The target was a nicotinamidase-related amidase from Actinomycetes.

Target sequence: MTHTDRVGTTTLLEIDWQNWIADIGHDRSAADRAREVRHAARVRGWPVVCTRYLSRDPADQPRFDPDSPAASFLTGLGPEPGDPVVTKHDRDIFDVPETASVLARLGTDRLVLTGVMTDHGVALAARAAAARGLAVTVVADACAATSAGAHDDTLAGLRAAGAQVLGTAELVSR

Starting nanobody (numbered sequentially, not by an antibody scheme): QVQLQESGGGLVQAGGSLRLSCAASGSISSNFMMGWYRQAPGKQREFVAISSRQSTEYAGSVKGRFTISRDNAKNTVYLQMNSLEPEDTAVYYCNVMTIPDNYWGQGTQVTVSA

Modelled complex:
């Protein structure tokens, strides 16, 4: 019996680290924590998948155009060559069929989540992933919400529903 | 549930200045972005400037001439427009961006005569 007879991988799913979204999150330091998590993911060979939200409305140009300054990824949290990018137009990334296809091709059996907002896209992705049988880890201090209260309440609910909730320091020390 | 009140538009000669203001009121959650867009006759609405808590961004065509500023206590954004040219003639719209909503004002006309 070999050490490799289990199939599966951990994938880092980074939810919507775009300039305008990160700017309105409750915790500005969450992006720094997300960069630390990404570094650890790279060292461990975890695939990194970036999501982004874009408006469907051309009149909403800063959120419609992926090249706009507002819709662009934060420095250090955008895709590097080879990183899949999944674009959504609503809150739940798992409503986009490409998401399941990307994760299946990567052999994913555990998602590690960072992103914005804890109480919207992150929570929806966590619940949808769990419903699909994926193990879910949410990195609490690498997420930001509409408020600190919404952040804490959402994480408590996700933990109660079976998600692992831990901090960046704990994640990177493993 | 967000209402936007724009003011400050008008007629000005080329080389002149105007200051637009836009106050946001109503049920606004904690954080949001404010900005300015414009639409000239026969053109699509285009981005002019946005202000966040950390930074400002400008369209290339107005950088160096226009300055966006924000008074967070009043939920008000301003656009100081200097060195105006006839090409700046447009209806200027105030915008508030939240998740996932995008609120627009009624617009204020700026006309720059040669």
């Amino acid at each position: 019996m070999t050490h490799t007879d289990r199939v599966g991988t951990t994938t880092l799913l980074e939810i919507d680290w775009q300039n305008w979204i990160a700017d309105i999150g409750h915790d500005r330091s969450a992006a720094d924590r997300a960069r630390e998590v990404r570094h650890a993911a790279r060292v461990r060979g975890w695939p990194v998948v970036c999501t982004r939200y874009l408006s469907r409305d051309p009149a909403d140009q800063p959120r419609f155009d992926p090249d706009s300054p507002a819709a662009s990824f934060l420095t250090g949290l955008g895709p590097e060559p080879g990183d899949p990018v999944v674009t959504k137009h609503d809150r739940d990334i798992f409503d986009v069929p490409e998401t399941a296809s990307v994760l299946a091709r990567l052999g994913t059996d555990r998602l590690v989540l960072t992103g914005v907002m804890t109480d919207h896209g992150v929570a929806l992705a966590a619940r949808a992933a769990a419903a699909r049988g994926l193990a879910v880890t949410v990195v609490a201090d690498a997420c930001a919400a509409t408020s600190a209260g919404a952040h804490d309440d959402t994480l408590a609910g996700l933990r109660a529903a079976g998600a692992q909730v831990l901090g960046t320091a704990e994640l990177v020390s493993r | 549930q967000v209402q936007l009140q724009e003011s400050g538009g008008g007629l000005v000669q080329a080389g002149g200045s105007l200051r637009l203001s836009c106050a946001a009121s109503g049920s606004i959650s904690s954080n949001f972005m404010m900005g300015w867009y414009r639409q000239a006759p026969g053109k699509q609405r285009e981005f002019v400037a946005i202000s966040s808590r950390q930074s400002t961004e400008y369209a290339g065509s107005v950088k160096g001439r226009f300055t966006i500023s924000r008074d967070n206590a009043k939920n008000t954004v301003y656009l100081q427009m200097n060195s105006l040219e006839p090409e700046d003639t447009a209806v200027y719209y105030c915008n508030v961006m939240t998740i996932p909503d995008n609120y627009w004002g009624q617009g204020t006309q700026v006309t720059v005569s040669a």

All structures and binding effects described here came from computation, not experiment.

## Variant 1

The swaps p.Phe32Pro (CDR1) and p.Glu57Ile (CDR2) replaced residues that grazed target Ile24 and rested against target Pro69, respectively. Predicted binding was unchanged, and the starting design remained the parent sequence. Pro32 stayed peripheral, while Ile57 added target Ala70, a nonpolar contact that brought no net benefit.

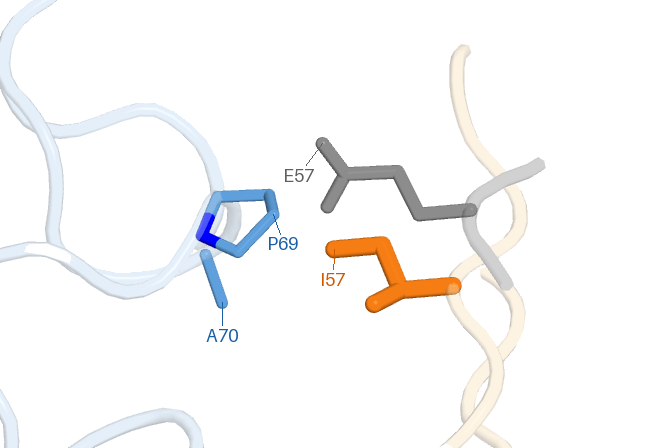
The p.Glu57Ile swap beside target Pro69 and Ala70, with the old side chain gray, the new one orange and target residues blue. Here and below, any dashes link polar atoms that lie close in one sampled model; the text goes by what most predictions agree on, which may be fewer bonds.

## Variant 2

In CDR3, p.Asp101Gly removed a side chain that only brushed target Arg63. The variant ranked lower and was dropped. It could not be placed reliably on the target; losing a negative charge near the arginine, or loosening the loop, may have been responsible.

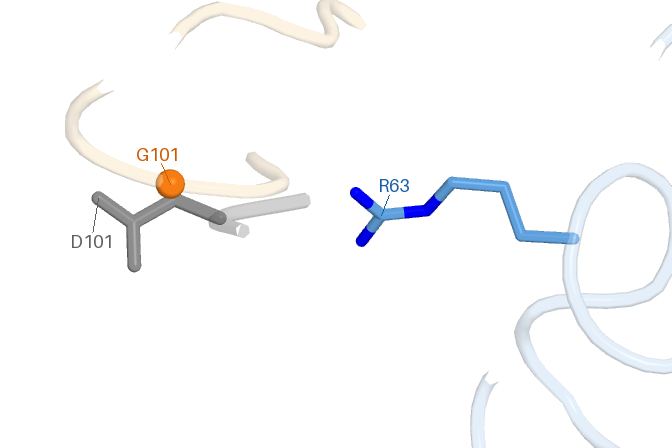
The p.Asp101Gly swap near target Arg63, overlaid on the parent's pose.

## Variant 3

The swap p.Glu57Arg reversed the charge of the CDR2 residue lying against target Pro69. It was expected to hurt binding and was not kept. No dependable pose emerged. Since isoleucine had been tolerated, arginine's positive charge or length was a likelier cause than loss of the acid.

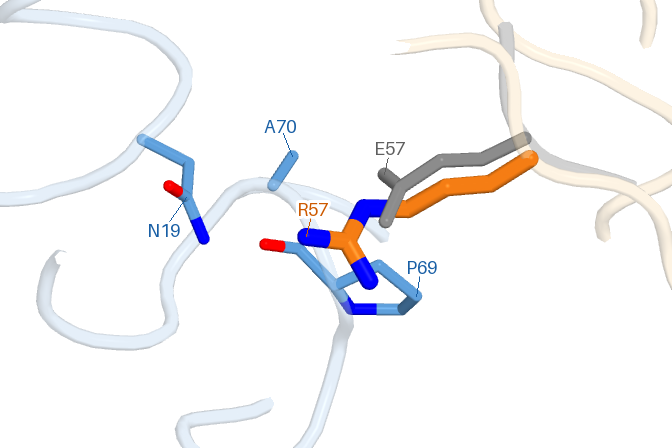
The p.Glu57Arg swap near target Asn19, Pro69 and Ala70, overlaid on the parent's pose.

## Variant 4

Ser52 in CDR2 hydrogen-bonded to target Asp23 before p.Ser52Asp. The result was a predicted loss, leaving the parent sequence in place. The variant's pose was uncertain, but replacing a hydroxyl donor with a carboxylate would plausibly repel the target's aspartate.

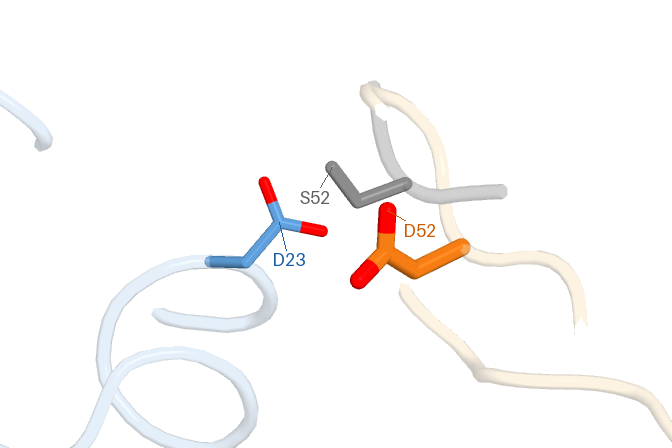
The p.Ser52Asp swap beside target Asp23.

## Variant 5

With p.Glu57Met, a flexible nonpolar chain replaced the CDR2 glutamate next to target Pro69. The variant ranked level with the parent sequence and was set aside. Met57 touched target Ala70 instead, and gains and losses elsewhere apparently cancelled out.

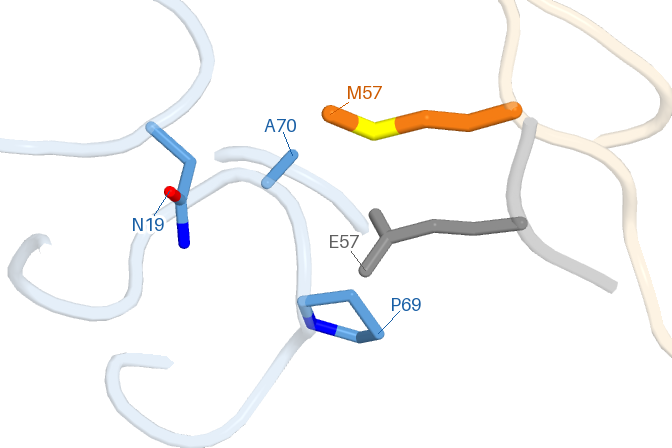
The p.Glu57Met swap near target Asn19, Pro69 and Ala70.

## Variant 6

The CDR3 swap p.Ile99Tyr changed a residue nestled against target Trp20, Ile24 and Met117. This variant was predicted to bind more tightly and became the parent sequence. Tyr99 kept Trp20 and Met117 and reached target His120 in place of Ile24. Its larger ring probably fitted this partly aromatic pocket better.

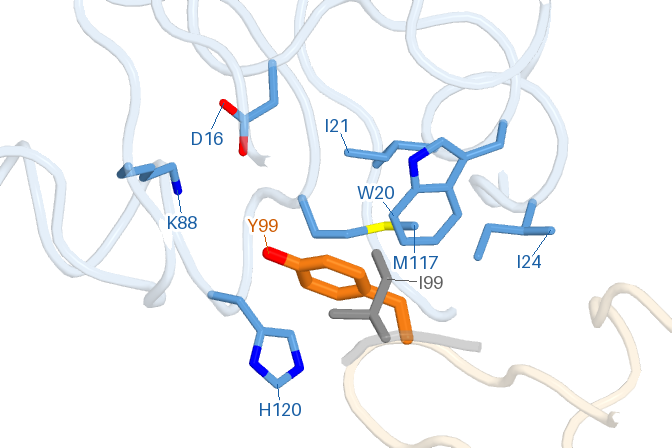
The p.Ile99Tyr swap among target residues including Trp20, Ile24, Met117 and His120.

## Variant 7

Here p.Asn31Ile (CDR1) accompanied p.Gln54Thr (CDR2). Asn31 had leaned on target Ile24, and Gln54 had hydrogen-bonded to target Arg28. The pair ranked far lower and was discarded. Without a trustworthy pose or separate tests at this stage, the cause was unresolved.

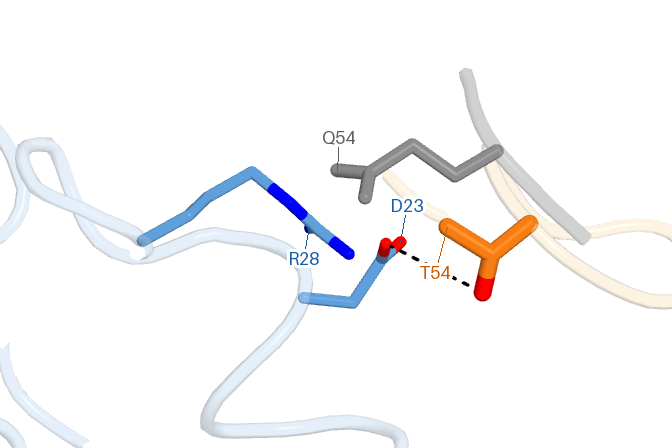
The p.Gln54Thr swap near target Asp23 and Arg28.

## Variant 8

The swap p.Met33Asp (CDR1) removed a methionine touching target Trp20 and Ile24, while p.Ser55Leu (CDR2) replaced a serine with no stable partner. Together they gave a predicted gain, and both entered the parent sequence.

The binder shifted: Leu55 met target Asn19, its framework Phe47 moved from target Pro62 to Pro69, and its Met97 picked up target Pro62 and Ala70. Asp33 lay against the like-charged target Asp23, normally an unfavorable arrangement. The added packing may have outweighed this, but neither swap could be credited alone.

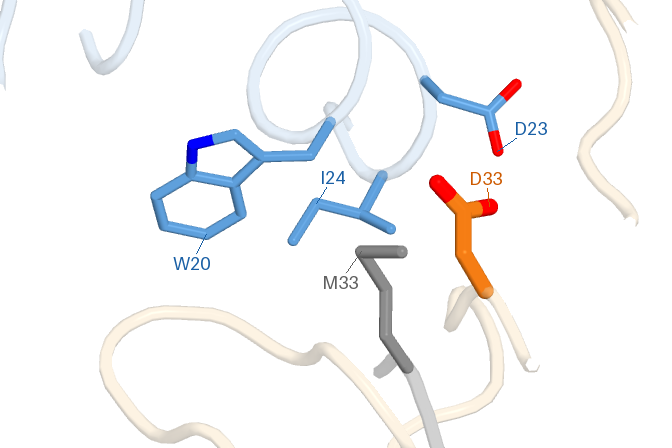
The p.Met33Asp swap near target Trp20, Asp23 and Ile24.

## Variant 9

In CDR3, p.Thr98Lys altered a residue that skimmed target Trp20 and Ile24. The ranking hardly moved, so the parent sequence stood. Lys98 found no lasting partner and the pose shifted, suggesting that this side chain contributed little directly.

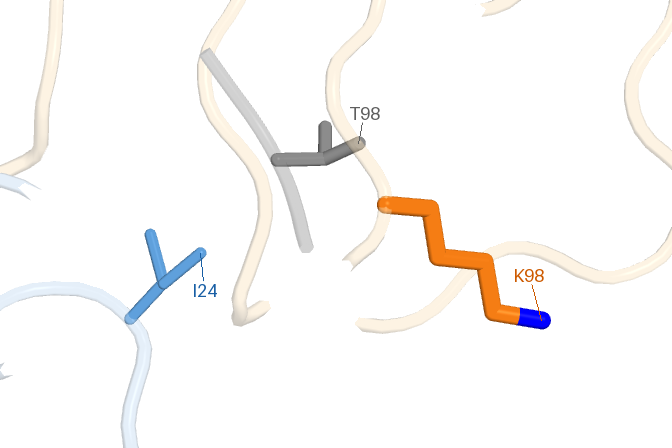
The p.Thr98Lys swap near target Ile24.

## Variant 10

The reversion p.Tyr99Ile took away the CDR3 ring contacting target Trp20, Ile21, Met117, His120 and Thr146. Weaker binding was predicted, and tyrosine stayed. Ile99 reached nearly the same residues, exchanging Ile21 for Ile24, so the difference probably lay in how well each side chain filled the pocket.

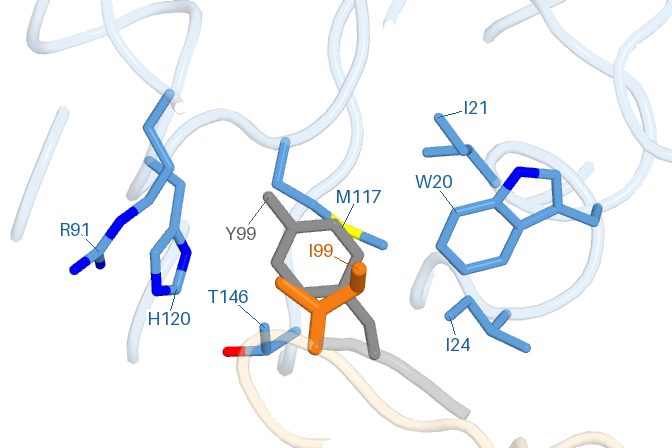
The p.Tyr99Ile swap among target residues including Trp20, Met117, His120 and Thr146.

## Variant 11

The swap p.Phe32Val shrank a CDR1 residue in only glancing contact with target Ile24. It ranked lower and was not retained. Val32 remained marginal, but binder Arg53 lost its packing and hydrogen bond with target Asp23. An indirect effect on loop shape was possible, though proline's earlier tolerance argued against a strict need for the ring.

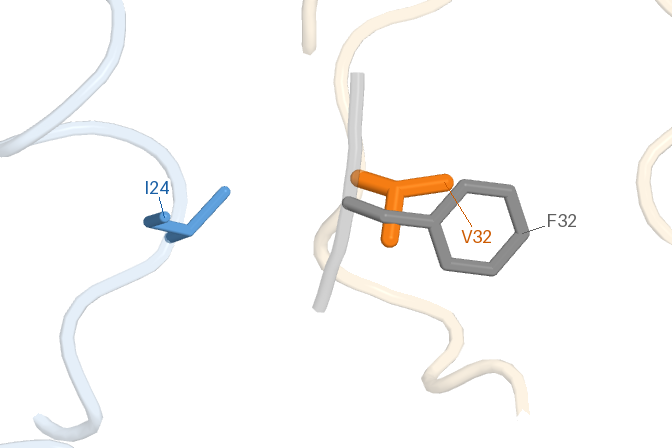
The p.Phe32Val swap beside target Ile24.

## Variant 12

This variant combined p.Asp33Trp, at the CDR1 residue against target Asp23, with p.Tyr99Asp, in the CDR3 residue occupying the target's Trp20 pocket. The combination was expected to hurt and was rejected.

Trp33 hydrogen-bonded to target Asp23 and touched Asn19, Trp20 and Ala70. Asp99 formed a salt bridge with target Arg91 and touched Ile24, but abandoned tyrosine's contacts. Emptying the pocket may have cost more than these additions returned, although the swaps were not separated.

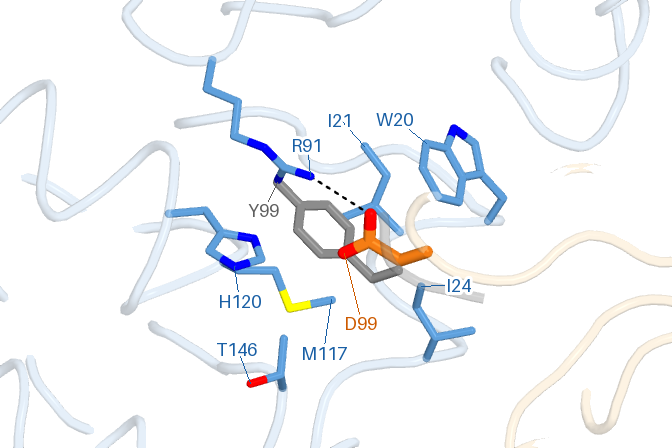
The p.Tyr99Asp swap among target residues including Trp20, Ile24, Arg91 and Met117.

## Variant 13

The swaps p.Leu55Ile (CDR2) and p.Tyr99Met (CDR3) changed the residues touching target Asn19 and the target's Trp20 pocket. A predicted loss followed, and neither was kept. In a shifted pose, Ile55 added target Pro69 and Ala70, whereas Met99 fell short of target His120 and Thr146. This fitted a preference for a ring at 99 without proving it.

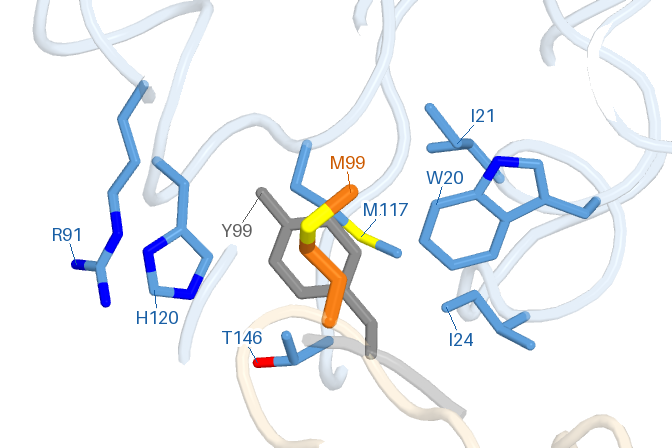
The p.Tyr99Met swap among target residues including Trp20, Ile21, Met117 and His120.

## Variant 14

Next, p.Phe32Gly stripped the CDR1 side chain grazing target Ile24, and p.Leu55Phe enlarged the CDR2 residue against target Asn19. The variant was predicted to bind more weakly and went no further. Phe55 added target Pro69, but binder Arg53 lost its hydrogen bond and salt bridge to target Asp23. The resemblance to p.Phe32Val hinted at position 32, though either swap could have contributed.

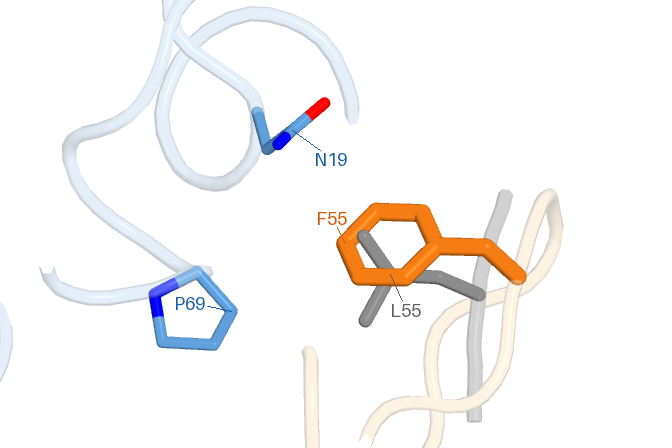
The p.Leu55Phe swap beside target Asn19 and Pro69.

## Variant 15

The swap p.Asp33Asn neutralized the CDR1 acid beside target Asp23, while p.Asn95Gly removed a side chain at the base of CDR3 that brushed target Pro62. The pair ranked below the parent sequence, which was retained.

Asn33 hydrogen-bonded to the target's Trp20 backbone, Gly95 had no consistent contact, and binder Arg53 lost its salt bridge to target Asp23. Any relief of charge repulsion was apparently outweighed, perhaps by glycine loosening the loop's base.

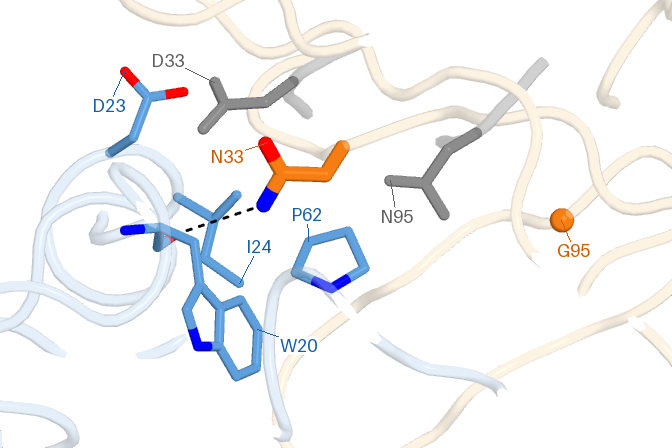
The p.Asp33Asn and p.Asn95Gly swaps near target Trp20, Asp23, Ile24 and Pro62.

## Variant 16

In CDR2, p.Gln54Thr was made alone, at a residue now only loosely touching target Asn19, Asp23, Arg28 and Leu74. It was expected to help and was adopted into the parent sequence.

Thr54 hydrogen-bonded to target Asp23 through both backbone and side chain, its short reach probably suiting that nearby carboxylate. As the pose shifted, binder Asp33 left Asp23 for a salt bridge with target Arg63, and framework Tyr37 hydrogen-bonded to target Asp60. Variant 7's predicted loss may therefore have reflected p.Asn31Ile or its different parent sequence.

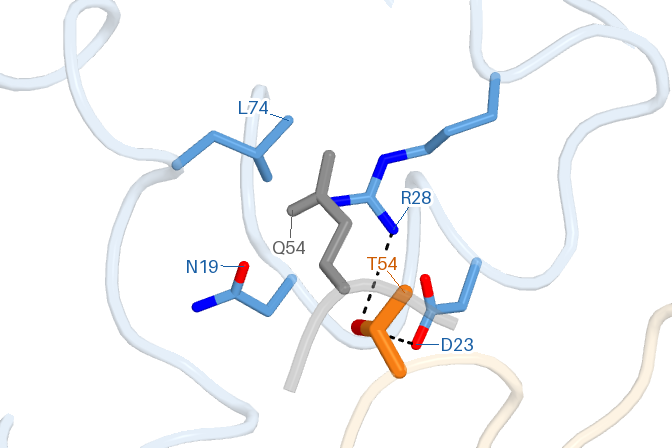
The p.Gln54Thr swap among target Asn19, Asp23, Arg28 and Leu74.

## Variant 17

Arg53 in CDR2 lay against target Asp23 and hydrogen-bonded to it through the backbone before p.Arg53Lys. No real change in binding was predicted, and arginine stayed. Lys53 preserved both contacts and the positive charge, which likely explained the tolerance.

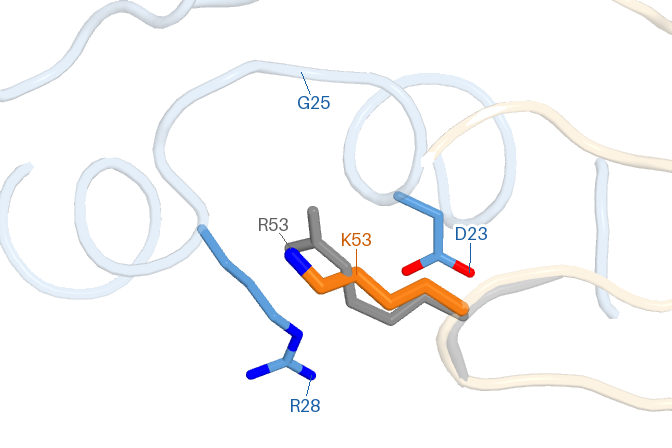
The p.Arg53Lys swap near target Asp23, Gly25 and Arg28.

## Variant 18

The CDR2 swap p.Ser52Gly deleted a hydroxyl that hydrogen-bonded to target Asp23. The predicted loss was large, and serine was kept. Gly52 scarcely reached Asp23, the pose moved, and binder Asp33 lost its salt bridge to target Arg63 and returned to Asp23. Together with p.Ser52Asp, this suggested that a small neutral donor here helped anchor the binder.

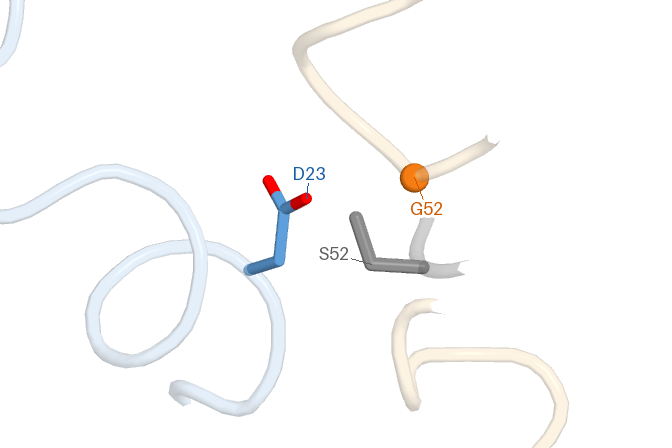
The p.Ser52Gly swap beside target Asp23.

## What the predictions favored

The best design was variant 16, carrying p.Met33Asp, p.Gln54Thr, p.Ser55Leu and p.Ile99Tyr. It ranked far above the start, with a moderately confident modelled interface.

Final sequence: QVQLQESGGGLVQAGGSLRLSCAASGSISSNFDMGWYRQAPGKQREFVAISSRTLTEYAGSVKGRFTISRDNAKNTVYLQMNSLEPEDTAVYYCNVMTYPDNYWGQGTQVTVSA

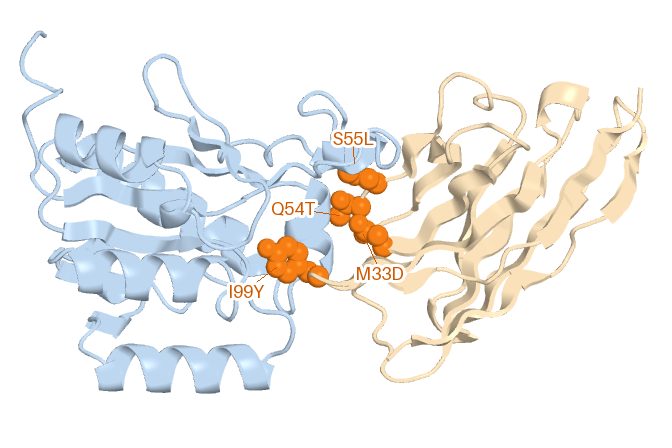
The final complex, with the target pale blue, the binder pale orange and side chains differing from the start as orange spheres.

The predictions favored two main anchors. In CDR2, binder residues 52–54 surrounded target Asp23, with small hydroxyl side chains at 52 and 54 and either arginine or lysine at 53. In CDR3, tyrosine at 99 was preferred for the pocket formed by target Trp20, Ile24, Met117 and His120.

Around these, binder Asp33 paired with target Arg63, and Leu55 covered target Asn19, Pro69 and Ala70, though their separate contributions were unknown. Framework residues Tyr37, Arg45 and Phe47 met the target's Asp57–Pro62 stretch. Binder position 98 tolerated lysine, and 57 tolerated uncharged, nonpolar replacements.

The predictions argued against aspartate or glycine at binder position 52, arginine at 57, and smaller nonaromatic residues at 99. They also disfavored valine at 32 and glycine at 101, showing that even residues with little direct target contact could matter.